The surface that this binder covered on YhbS, an N-acetyltransferase from Pseudonocardia alni, was made of a short helix, several strands and the loops around them. It mixed exposed aromatic and other nonpolar side chains with charged ones. The binder was an 84-residue helical minibinder. All structures and binding outcomes here were computed, and none was measured in an experiment.

Target sequence: MTPTNNTTMTLRVGTADDDKAIDKILTDVGLDPFDFSRLSVYHRIVALDEDGVLVGFIDGRFDVPIPDRATLAGVPGPQAWGSLIAVAPDRQRGGAAKLLLRALLEESQRRGCIYFSAMVSGHDDPAQRRAFFQAVGLEDLVPGVPDDIVGAPIEDVLRRLD

Starting binder: SNMEEFEKALKNLKKYFSDEILEVMKEGFEYLLEKEEDAEKDAEYIIKKMKEVKTEKDALKIVKNFFPSAVRYGGNISKLFKKK

Folding the sequences together gives this model.
């Protein structure tokens, strides 16, 4: 692999003008085109290469409440939620996913979130998504019980991403 | 009202989710209405998408994207859906 293309990426907040490029990435990775990005509660970050080509994106939310009925005691609220992350297939080994996740988590800290969760199942490639999140320190919510949700304190994930 | 329209849309989801999960979704919707600056616009969009659900895959997209508190409550996908 040539390390030529992935050390100089620009991140910015996504806009509606990005929707077509994002739909293409979703199609290319085997996911349905995503039409839920229009909610005001989503925060979208896109990654661009040196030529301004969109290579990946992340959608997340802040201030996700913990319902009274949740089995997770002691998880501080509000928490950040990772809804979707995807990188173009030919760019996936260049670090874009980690940069996107770092940027979302830094924004989450600015908003007062302490904990980050993401769903690893319900996608075409749950094992790959689980492996990505576990490599950066997310764990099953109940130790020893495989779960469709992984999470970790934001500070721990950011430390791991350095 | 957005609550009345939400209740109508929630009926479309009853065949996919237990009453317990539907109640957590309702709590999440109420939280959105209370806390978000553009709550009315988001509520209308969520209701529209809930009415369009036709499959378990559609229903999962709704819960995952609009009601993460219900996902946290259930813990995994099999616990989100009605018992068989």
């Amino acid at each position: 692999m040539t390390p030529t293309n992935n050390t100089t990426m620009t991140l910015r907040v996504g806009t509606a003008d990005d929707d077509k490029a994002i739909d293409k990435i979703l199609t290319d990775v085997g996911l349905d085109p995503f039409d839920f990005s229009r909610l005001s509660v989503y925060h979208r970050i896109v990654a661009l290469d040196e030529d301004g080509v969109l290579v990946g994106f992340i959608d997340g939310r802040f201030d996700v409440p913990i319902p009274d009925r949740a089995t997770l005691a002691g998880v501080p609220g509000p928490q950040a939620w990772g809804s979707l992350i995807a990188v173009a297939p030919d760019r996936q080994r260049g670090g874009a996913a980690k940069l996107l996740l770092r940027a979302l988590l830094e924004e989450s800290q600015r908003r007062g979130c302490i904990y980050f969760s993401a769903m690893v199942s319900g996608h075409d490639d749950p094992a790959q998504r689980r492996a990505f999140f576990q490599a950066v320190g997310l764990e099953d919510l109940v130790p020893g019980v495989p779960d469709d949700i992984v999470g970790a304190p934001i500070e721990d994930v950011l430390r791991r991403l350095d | 009202s957005n609550m009345e329209e939400f209740e109508k849309a929630l009926k479309n989801l009853k065949k996919y989710f237990s009453d317990e999960i539907l109640e957590v979704m309702k709590e999440g919707f109420e939280y959105l209405l209370e806390k978000e600056e553009d709550a009315e616009k988001d509520a209308e969009y969520i209701i529209k998408k809930m009415k369009e659900v036709k499959t378990e895959k559609d229903a999962l997209k709704i819960v995952k994207n609009f009601f993460p508190s219900a996902v946290r409550y259930g813990g995994n996908i099999s616990k989100l859906f009605k018992k068989k």

Each step made one or more substitutions in the parent, meaning the best design up to that point, and was compared with it.

The first step was Glu20→Trp + Glu23→Thr + Tyr45→Asp. The two glutamates, in the binder's helix 2, only grazed target Arg69. Tyr45, in helix 3, lay against target Phe36 and Leu39 and hydrogen-bonded to the backbone of Asp35. Carrying these substitutions, the binder was predicted to be far weaker than the parent. No reliable bound arrangement emerged, so there were no new contacts to read. Trading a ring for a carboxylate beside a nonpolar patch and target Asp35 was a plausible cause, though it was not tested alone.

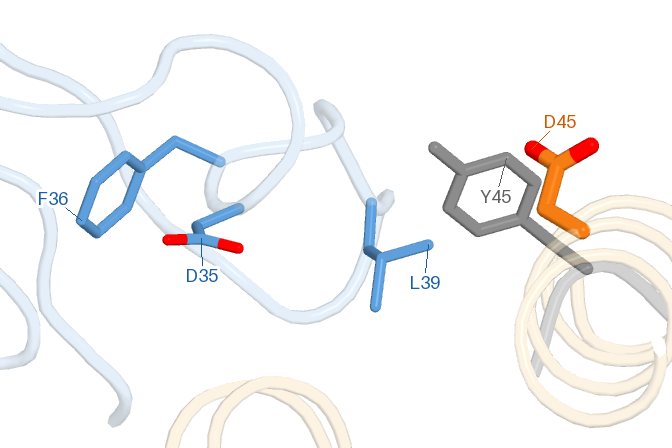
Tyr45→Asp beside target Asp35, Phe36 and Leu39, with the old side chain in gray, the new one in orange and target residues in blue. Only one of the repeated predictions is pictured each time, with dashes for its possible hydrogen bonds; the text follows the consensus of the predictions, so the two can differ.

Gly75→Lys changed a binder loop residue that lightly touched target Asp147, Asp148 and Ile149. With lysine put in, predicted affinity held. The lysine rested on the target's Leu72 and formed no salt bridge with the aspartates, which may explain why its charge brought no benefit.

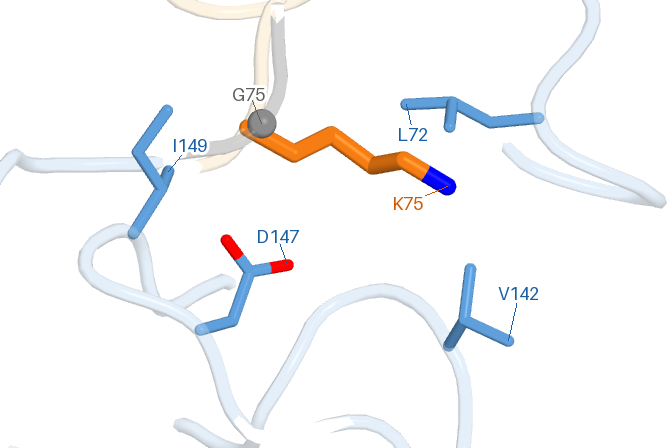
Gly75→Lys with target Leu72, Val142, Asp147 and Ile149.

Next came Glu20→Asp + Leu60→Tyr + Arg72→His. Binder Glu20 and Leu60 (helix 4) skimmed target Arg69 and Gly122, respectively. Arg72, in helix 5, hydrogen-bonded to target Gln79 and Ser117 and packed against Gln79 and Trp81. Where these changes were made, computed affinity was preserved. Asp20 stayed marginal, Tyr60 reached target Met119, and His72 kept both hydrogen bonds and the Trp81 contact, so the site apparently did not need arginine specifically.

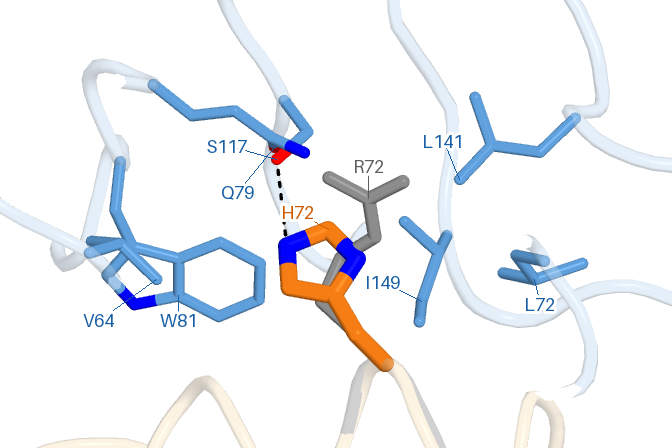
Arg72→His among target residues including Gln79, Trp81 and Ser117.

Arg72→Leu, made alone, replaced the same arginine that bridged target Gln79 and Ser117 beside Trp81. Relative to the parent, it made the modelled interaction stronger. Leucine gave up both hydrogen bonds and simply packed on Trp81. A compact nonpolar side chain probably suited the indole ring better than a polar group that had to shed water to sit there. This design became the parent.

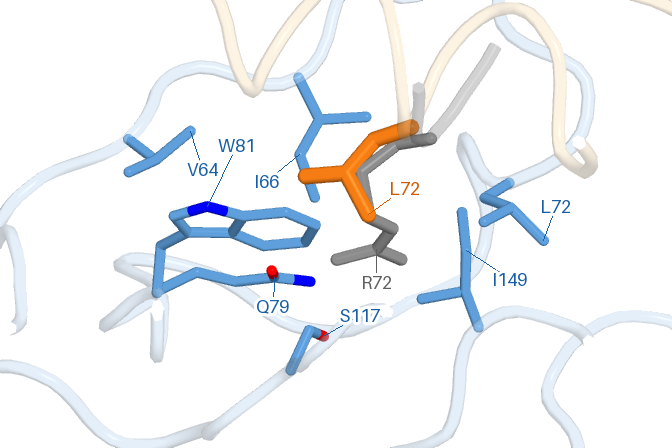
Arg72→Leu with target Val64, Ile66, Gln79, Trp81 and Ser117.

Tyr45→Ala + Tyr73→Asn replaced two binder rings, the first on target Phe36 and Leu39, the second, in helix 5, on target Arg69 and Ala70. The variant showed reduced predicted binding. Ala45 hardly reached Leu39, Asn73 only brushed target residues 67 to 69, and binder Lys64 lost its backbone hydrogen bond to target Trp81. Lost packing was the likely cost, at either position or both.

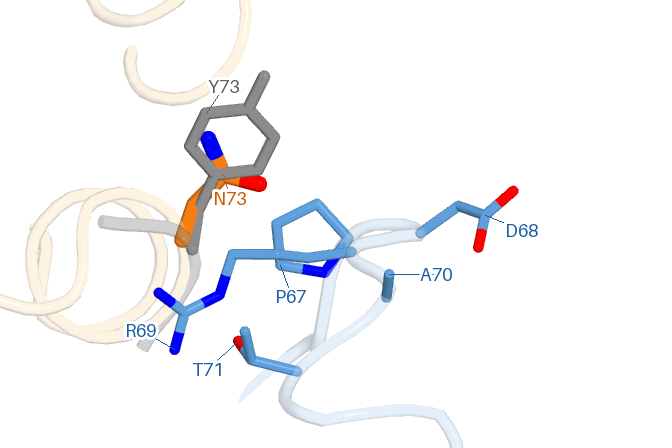
Tyr73→Asn beside the target stretch from Pro67 to Thr71.

Glu27→Ala took a helix 2 residue that formed a salt bridge with target Arg69. Carrying it, the binder was expected to bind no differently from the parent. Alanine made no lasting contact, so the bridge seemed to be worth little, as is common for ion pairs exposed to water.

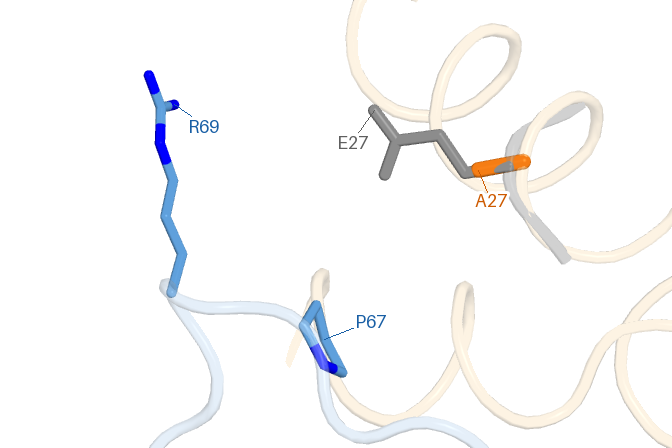
Glu27→Ala near target Pro67 and Arg69.

Pro68→Trp + Tyr73→Phe both fell in helix 5. Binder Pro68 nestled against target Arg61, Val64 and Trp81, while Tyr73 lay on Arg69 and Ala70. When this pair went in, predicted affinity fell steeply. Phe73 kept the tyrosine's contacts, but Trp68 retained only Trp81, and binder Asp42 and Lys64 lost hydrogen bonds to the target. Suspicion therefore fell on the tryptophan, probably too bulky for the proline's niche, although the pair was never separated.

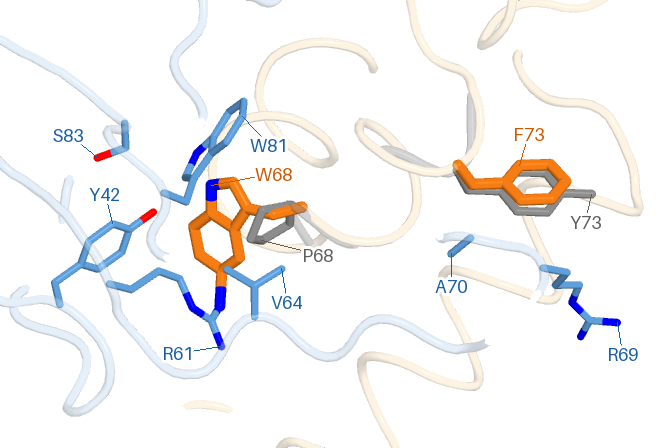
Pro68→Trp + Tyr73→Phe with target Arg61, Val64, Arg69, Ala70 and Trp81.

Asn76→Ser altered a binder loop residue that leaned on target Asp148. Where serine stood, modelled affinity was maintained. It left Asp148 and just touched Ile149, suggesting that the asparagine's contact had contributed little.

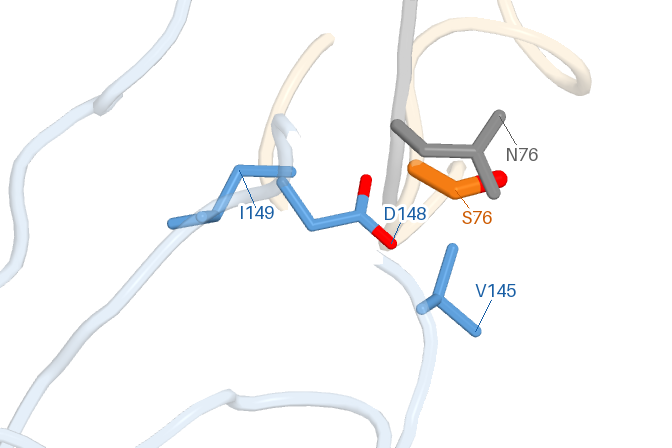
Asn76→Ser near target Val145, Asp148 and Ile149.

Phe66→Tyr + Leu72→Tyr + Tyr73→Leu followed. Binder Phe66, in helix 4, packed on target Phe36 and Leu39, and its backbone hydrogen-bonded to Arg61. Binder Leu72 sat on target Trp81, and Tyr73 on Arg69 and Ala70. Relative to the parent, the set weakened the predicted interaction. Tyr72 spread over target Val64, Ile66, Gln79, Trp81 and Ser117, and Leu73 kept its predecessor's partners, but Tyr66 held only Leu39. The added contacts at 72 may have reflected crowding more than fit, and the losses at 66 could also have mattered.

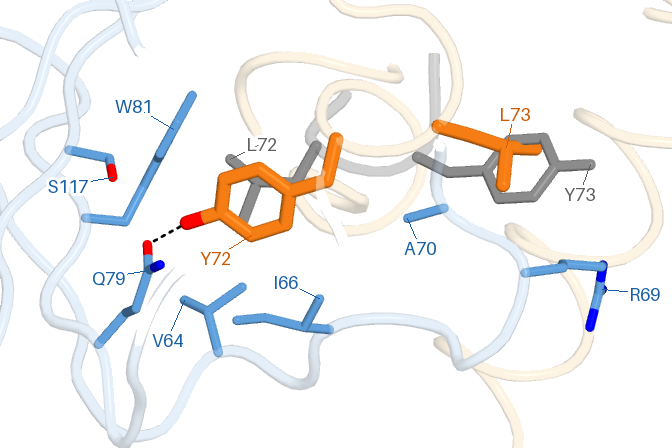
Leu72→Tyr + Tyr73→Leu with target Val64, Ile66, Arg69, Ala70, Gln79 and Trp81.

Ser69→Tyr changed a helix 5 residue that hydrogen-bonded to the backbone of target Pro65. This variant showed lower computed binding. Tyrosine packed on Pro65 without that bond, and the distant binder Tyr45 lost its bond to target Asp35. A large ring here may have nudged the whole binder out of position.

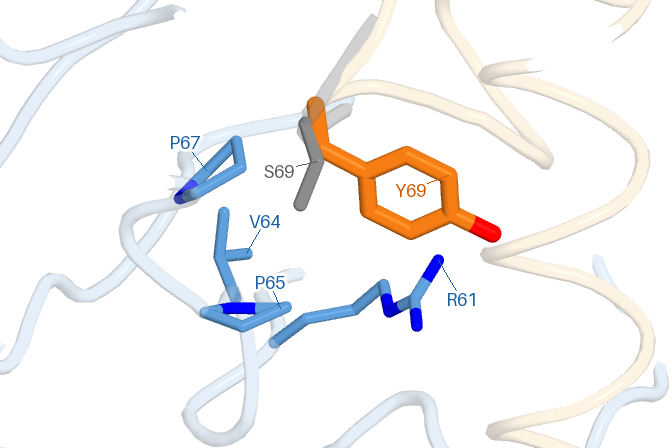
Ser69→Tyr with target Arg61, Val64, Pro65 and Pro67.

In Glu36→Lys + Lys57→Phe + Phe66→Gln, the binder's loop residue Glu36 had touched target Val41, Lys57 in helix 4 had paired with Asp32, and Phe66 had contacted Phe36, Leu39 and Arg61. Carrying all three, the binder was predicted to be weaker than the parent. Lys36 found no stable partner, Phe57 merely grazed target Gly122, and Gln66 kept only Leu39. Every site lost something, including a salt bridge, so no single cause stood out.

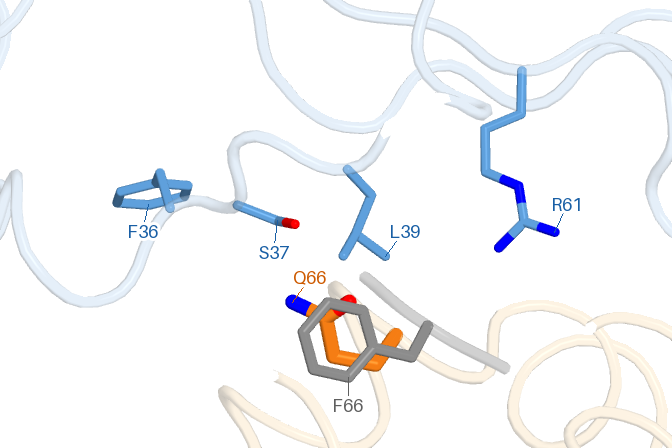
Phe66→Gln with target Phe36, Ser37, Leu39 and Arg61.

Ser69→Phe + Leu72→Phe replaced the serine bonded to target Pro65 and the leucine on target Trp81. When both rings were put in, expected affinity dropped. Phe69 lay on target Pro65 and Pro67, and Phe72 reached Gln79, Trp81, Leu141 and Ile149, but binder Phe66 and Pro68 lost their contacts with target Arg61. Extra bulk on helix 5 again seemed to disturb the seating of the binder.

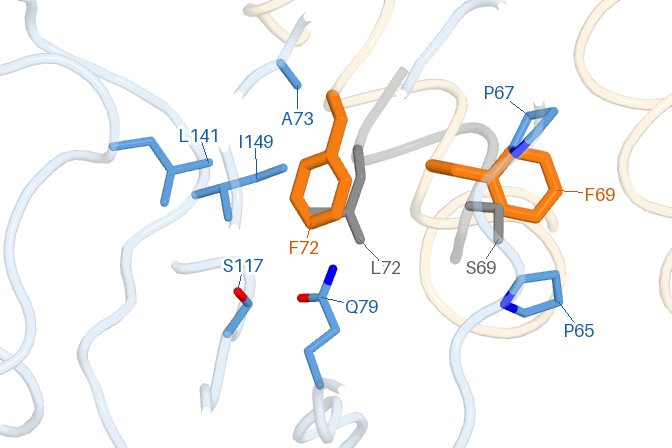
Ser69→Phe + Leu72→Phe with target Pro65, Pro67, Gln79, Leu141 and Ile149.

Glu27→Lys + Leu72→Glu changed the salt-bridge partner of target Arg69 and the leucine against target Trp81. Where this pair was made, predicted affinity slipped. Lys27 had no consistent contact, while Glu72 stayed on Trp81 and restored hydrogen bonds to target Gln79 and Ser117. Since alanine had been tolerated at 27, a partly buried charge at 72 was the likelier cost, though repulsion between Lys27 and target Arg69 remained possible.

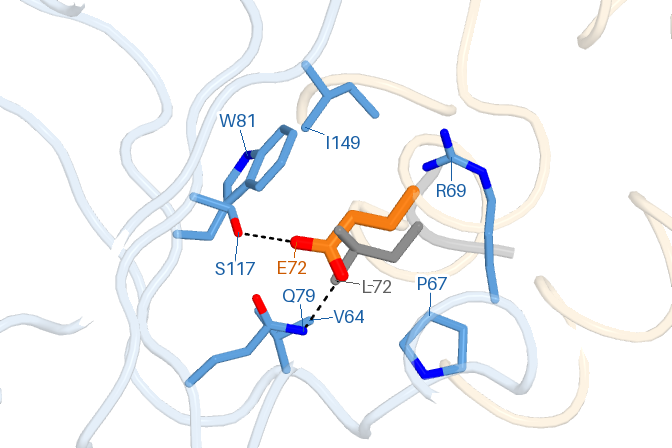
Leu72→Glu with target Val64, Gln79, Trp81 and Ser117.

Tyr45→Phe + Phe66→Ala + Ile77→Thr involved the two binder rings on target Phe36 and Leu39, and a loop isoleucine on target Met119 and Ser121. Relative to the parent, these substitutions strengthened the modelled interaction. Phe45 packed on target Asp35, Phe36 and Leu39 without the tyrosine's hydrogen bond. Ala66 shed the ring's packing but kept the backbone bond to target Arg61, which Tyr66 and Gln66 had both lost. Thr77 hydrogen-bonded to target Asp148 and touched Ile149. A hydroxyl beside that aspartate, or less crowding at 66, could have helped, but no substitution could be credited alone. All three were carried forward.

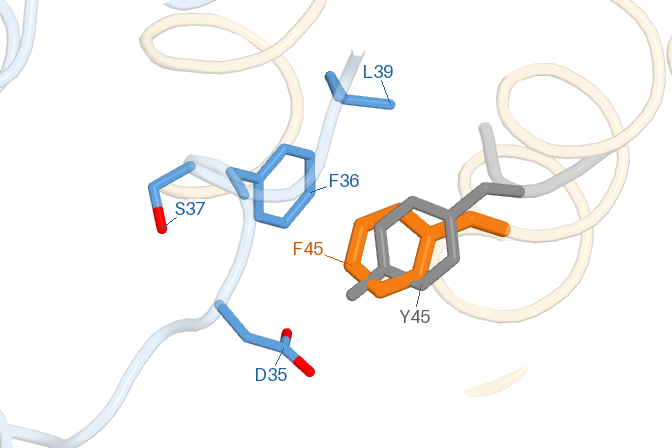
Tyr45→Phe with target Asp35, Phe36, Ser37 and Leu39.

Lys35→Thr + Asn65→Met + Asn76→Tyr came next. The binder's loop residues Lys35 and Asn76 lay on target Val41 and faintly against Val145 and Ile149, respectively. Asn65, in helix 4, packed on target Phe34 and Phe36, hydrogen-bonded to Ser83 and had a backbone bond to Tyr42. The variant showed diminished predicted binding. Thr35 lost steady contact, Tyr76 settled on target Val142 and Val145, and Met65 gave up Phe34 and the Ser83 hydrogen bond. Position 65 may have needed a short polar side chain, though the other changes clouded that reading.

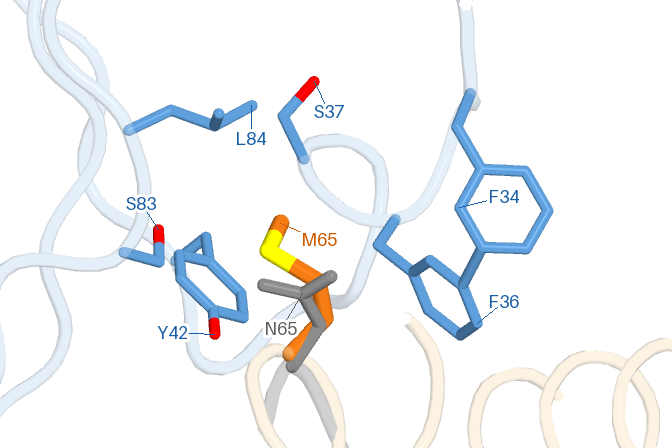
Asn65→Met with target Phe34, Phe36, Tyr42 and Ser83.

Tyr31→Arg + Asn65→Asp changed a helix 2 tyrosine that lay on target Pro65 and hydrogen-bonded to Asp63, along with the asparagine bonded to target Tyr42 and Ser83. Carrying the pair, the binder was predicted to be stronger than the parent. Arg31 kept only Pro65. Asp65 retained the asparagine's contacts and added a backbone hydrogen bond with target Arg61, whose positive charge may have favored the carboxylate, although neither change was tested alone. Elsewhere, the Glu27 salt bridge and the Ser69 hydrogen bond disappeared, and binder Leu72 gained target Pro67. This became the parent.

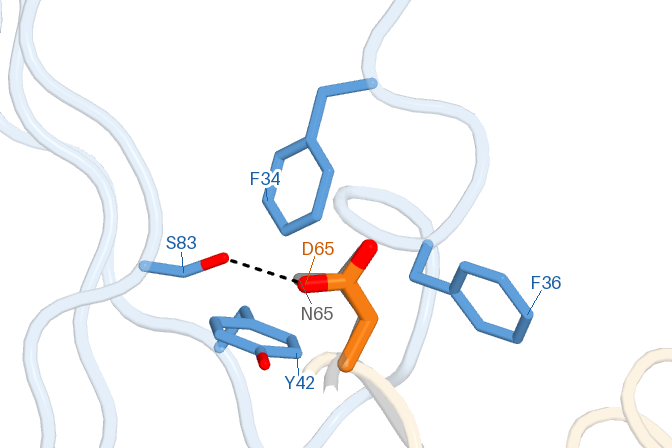
Asn65→Asp with target Phe34, Phe36, Tyr42 and Ser83.

Gly75→Tyr returned to the loop glycine, now just touching target Asp147 and Ile149. With tyrosine put in, computed affinity fell. The ring packed on Ile149, while binder Leu72 lost target Pro67 and Ser69 regained its bond to Pro65. Lysine had been tolerated here in an earlier parent, so the rigid ring may have been the difficulty, but the contacts gave no clear explanation.

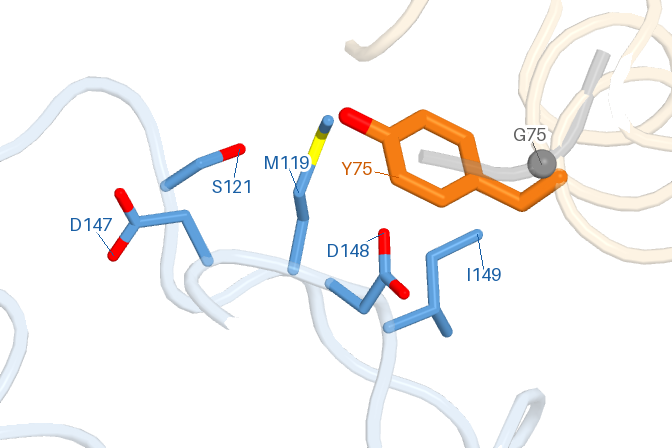
Gly75→Tyr with target Met119, Ser121, Asp147, Asp148 and Ile149.

The best design overall carried Tyr31→Arg + Tyr45→Phe + Asn65→Asp + Phe66→Ala + Arg72→Leu + Ile77→Thr. It was predicted to bind far better than the starting binder, with a confidently modelled interface.

Final binder: SNMEEFEKALKNLKKYFSDEILEVMKEGFERLLEKEEDAEKDAEFIIKKMKEVKTEKDALKIVKDAFPSAVLYGGNTSKLFKKK

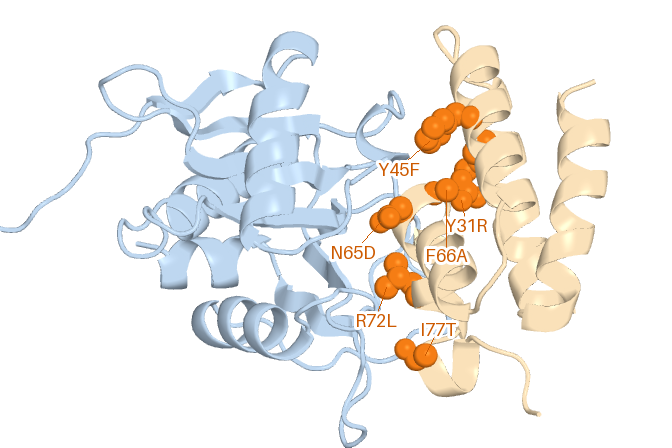
The final complex, with the target in pale blue, the binder in pale orange and the side chains that differ from the start as orange spheres.

For this target, the predictions favored a binder anchored around target Phe36 and Trp81. At Phe36, that meant an aromatic ring at binder position 45, a short hydrogen-bonding side chain such as aspartate at 65 to meet target Ser83, and a residue at 66 that left the backbone bond to target Arg61 intact, for which alanine sufficed. At Trp81, they favored proline at 68 and a medium-sized aliphatic residue at 72, leucine being the only gain traced to a single substitution. Around these anchors, the best design kept a small residue at 69, tyrosine at 73, threonine at 77 facing target Asp148, and lysines at 57 and 61 paired with target Asp32. The salt bridge from position 27 appeared dispensable. The predictions argued against tyrosine at 69 or 75 and, less directly because other substitutions came along, against bulky rings at 68 or 72, charge at 72, and small or acidic residues at 45.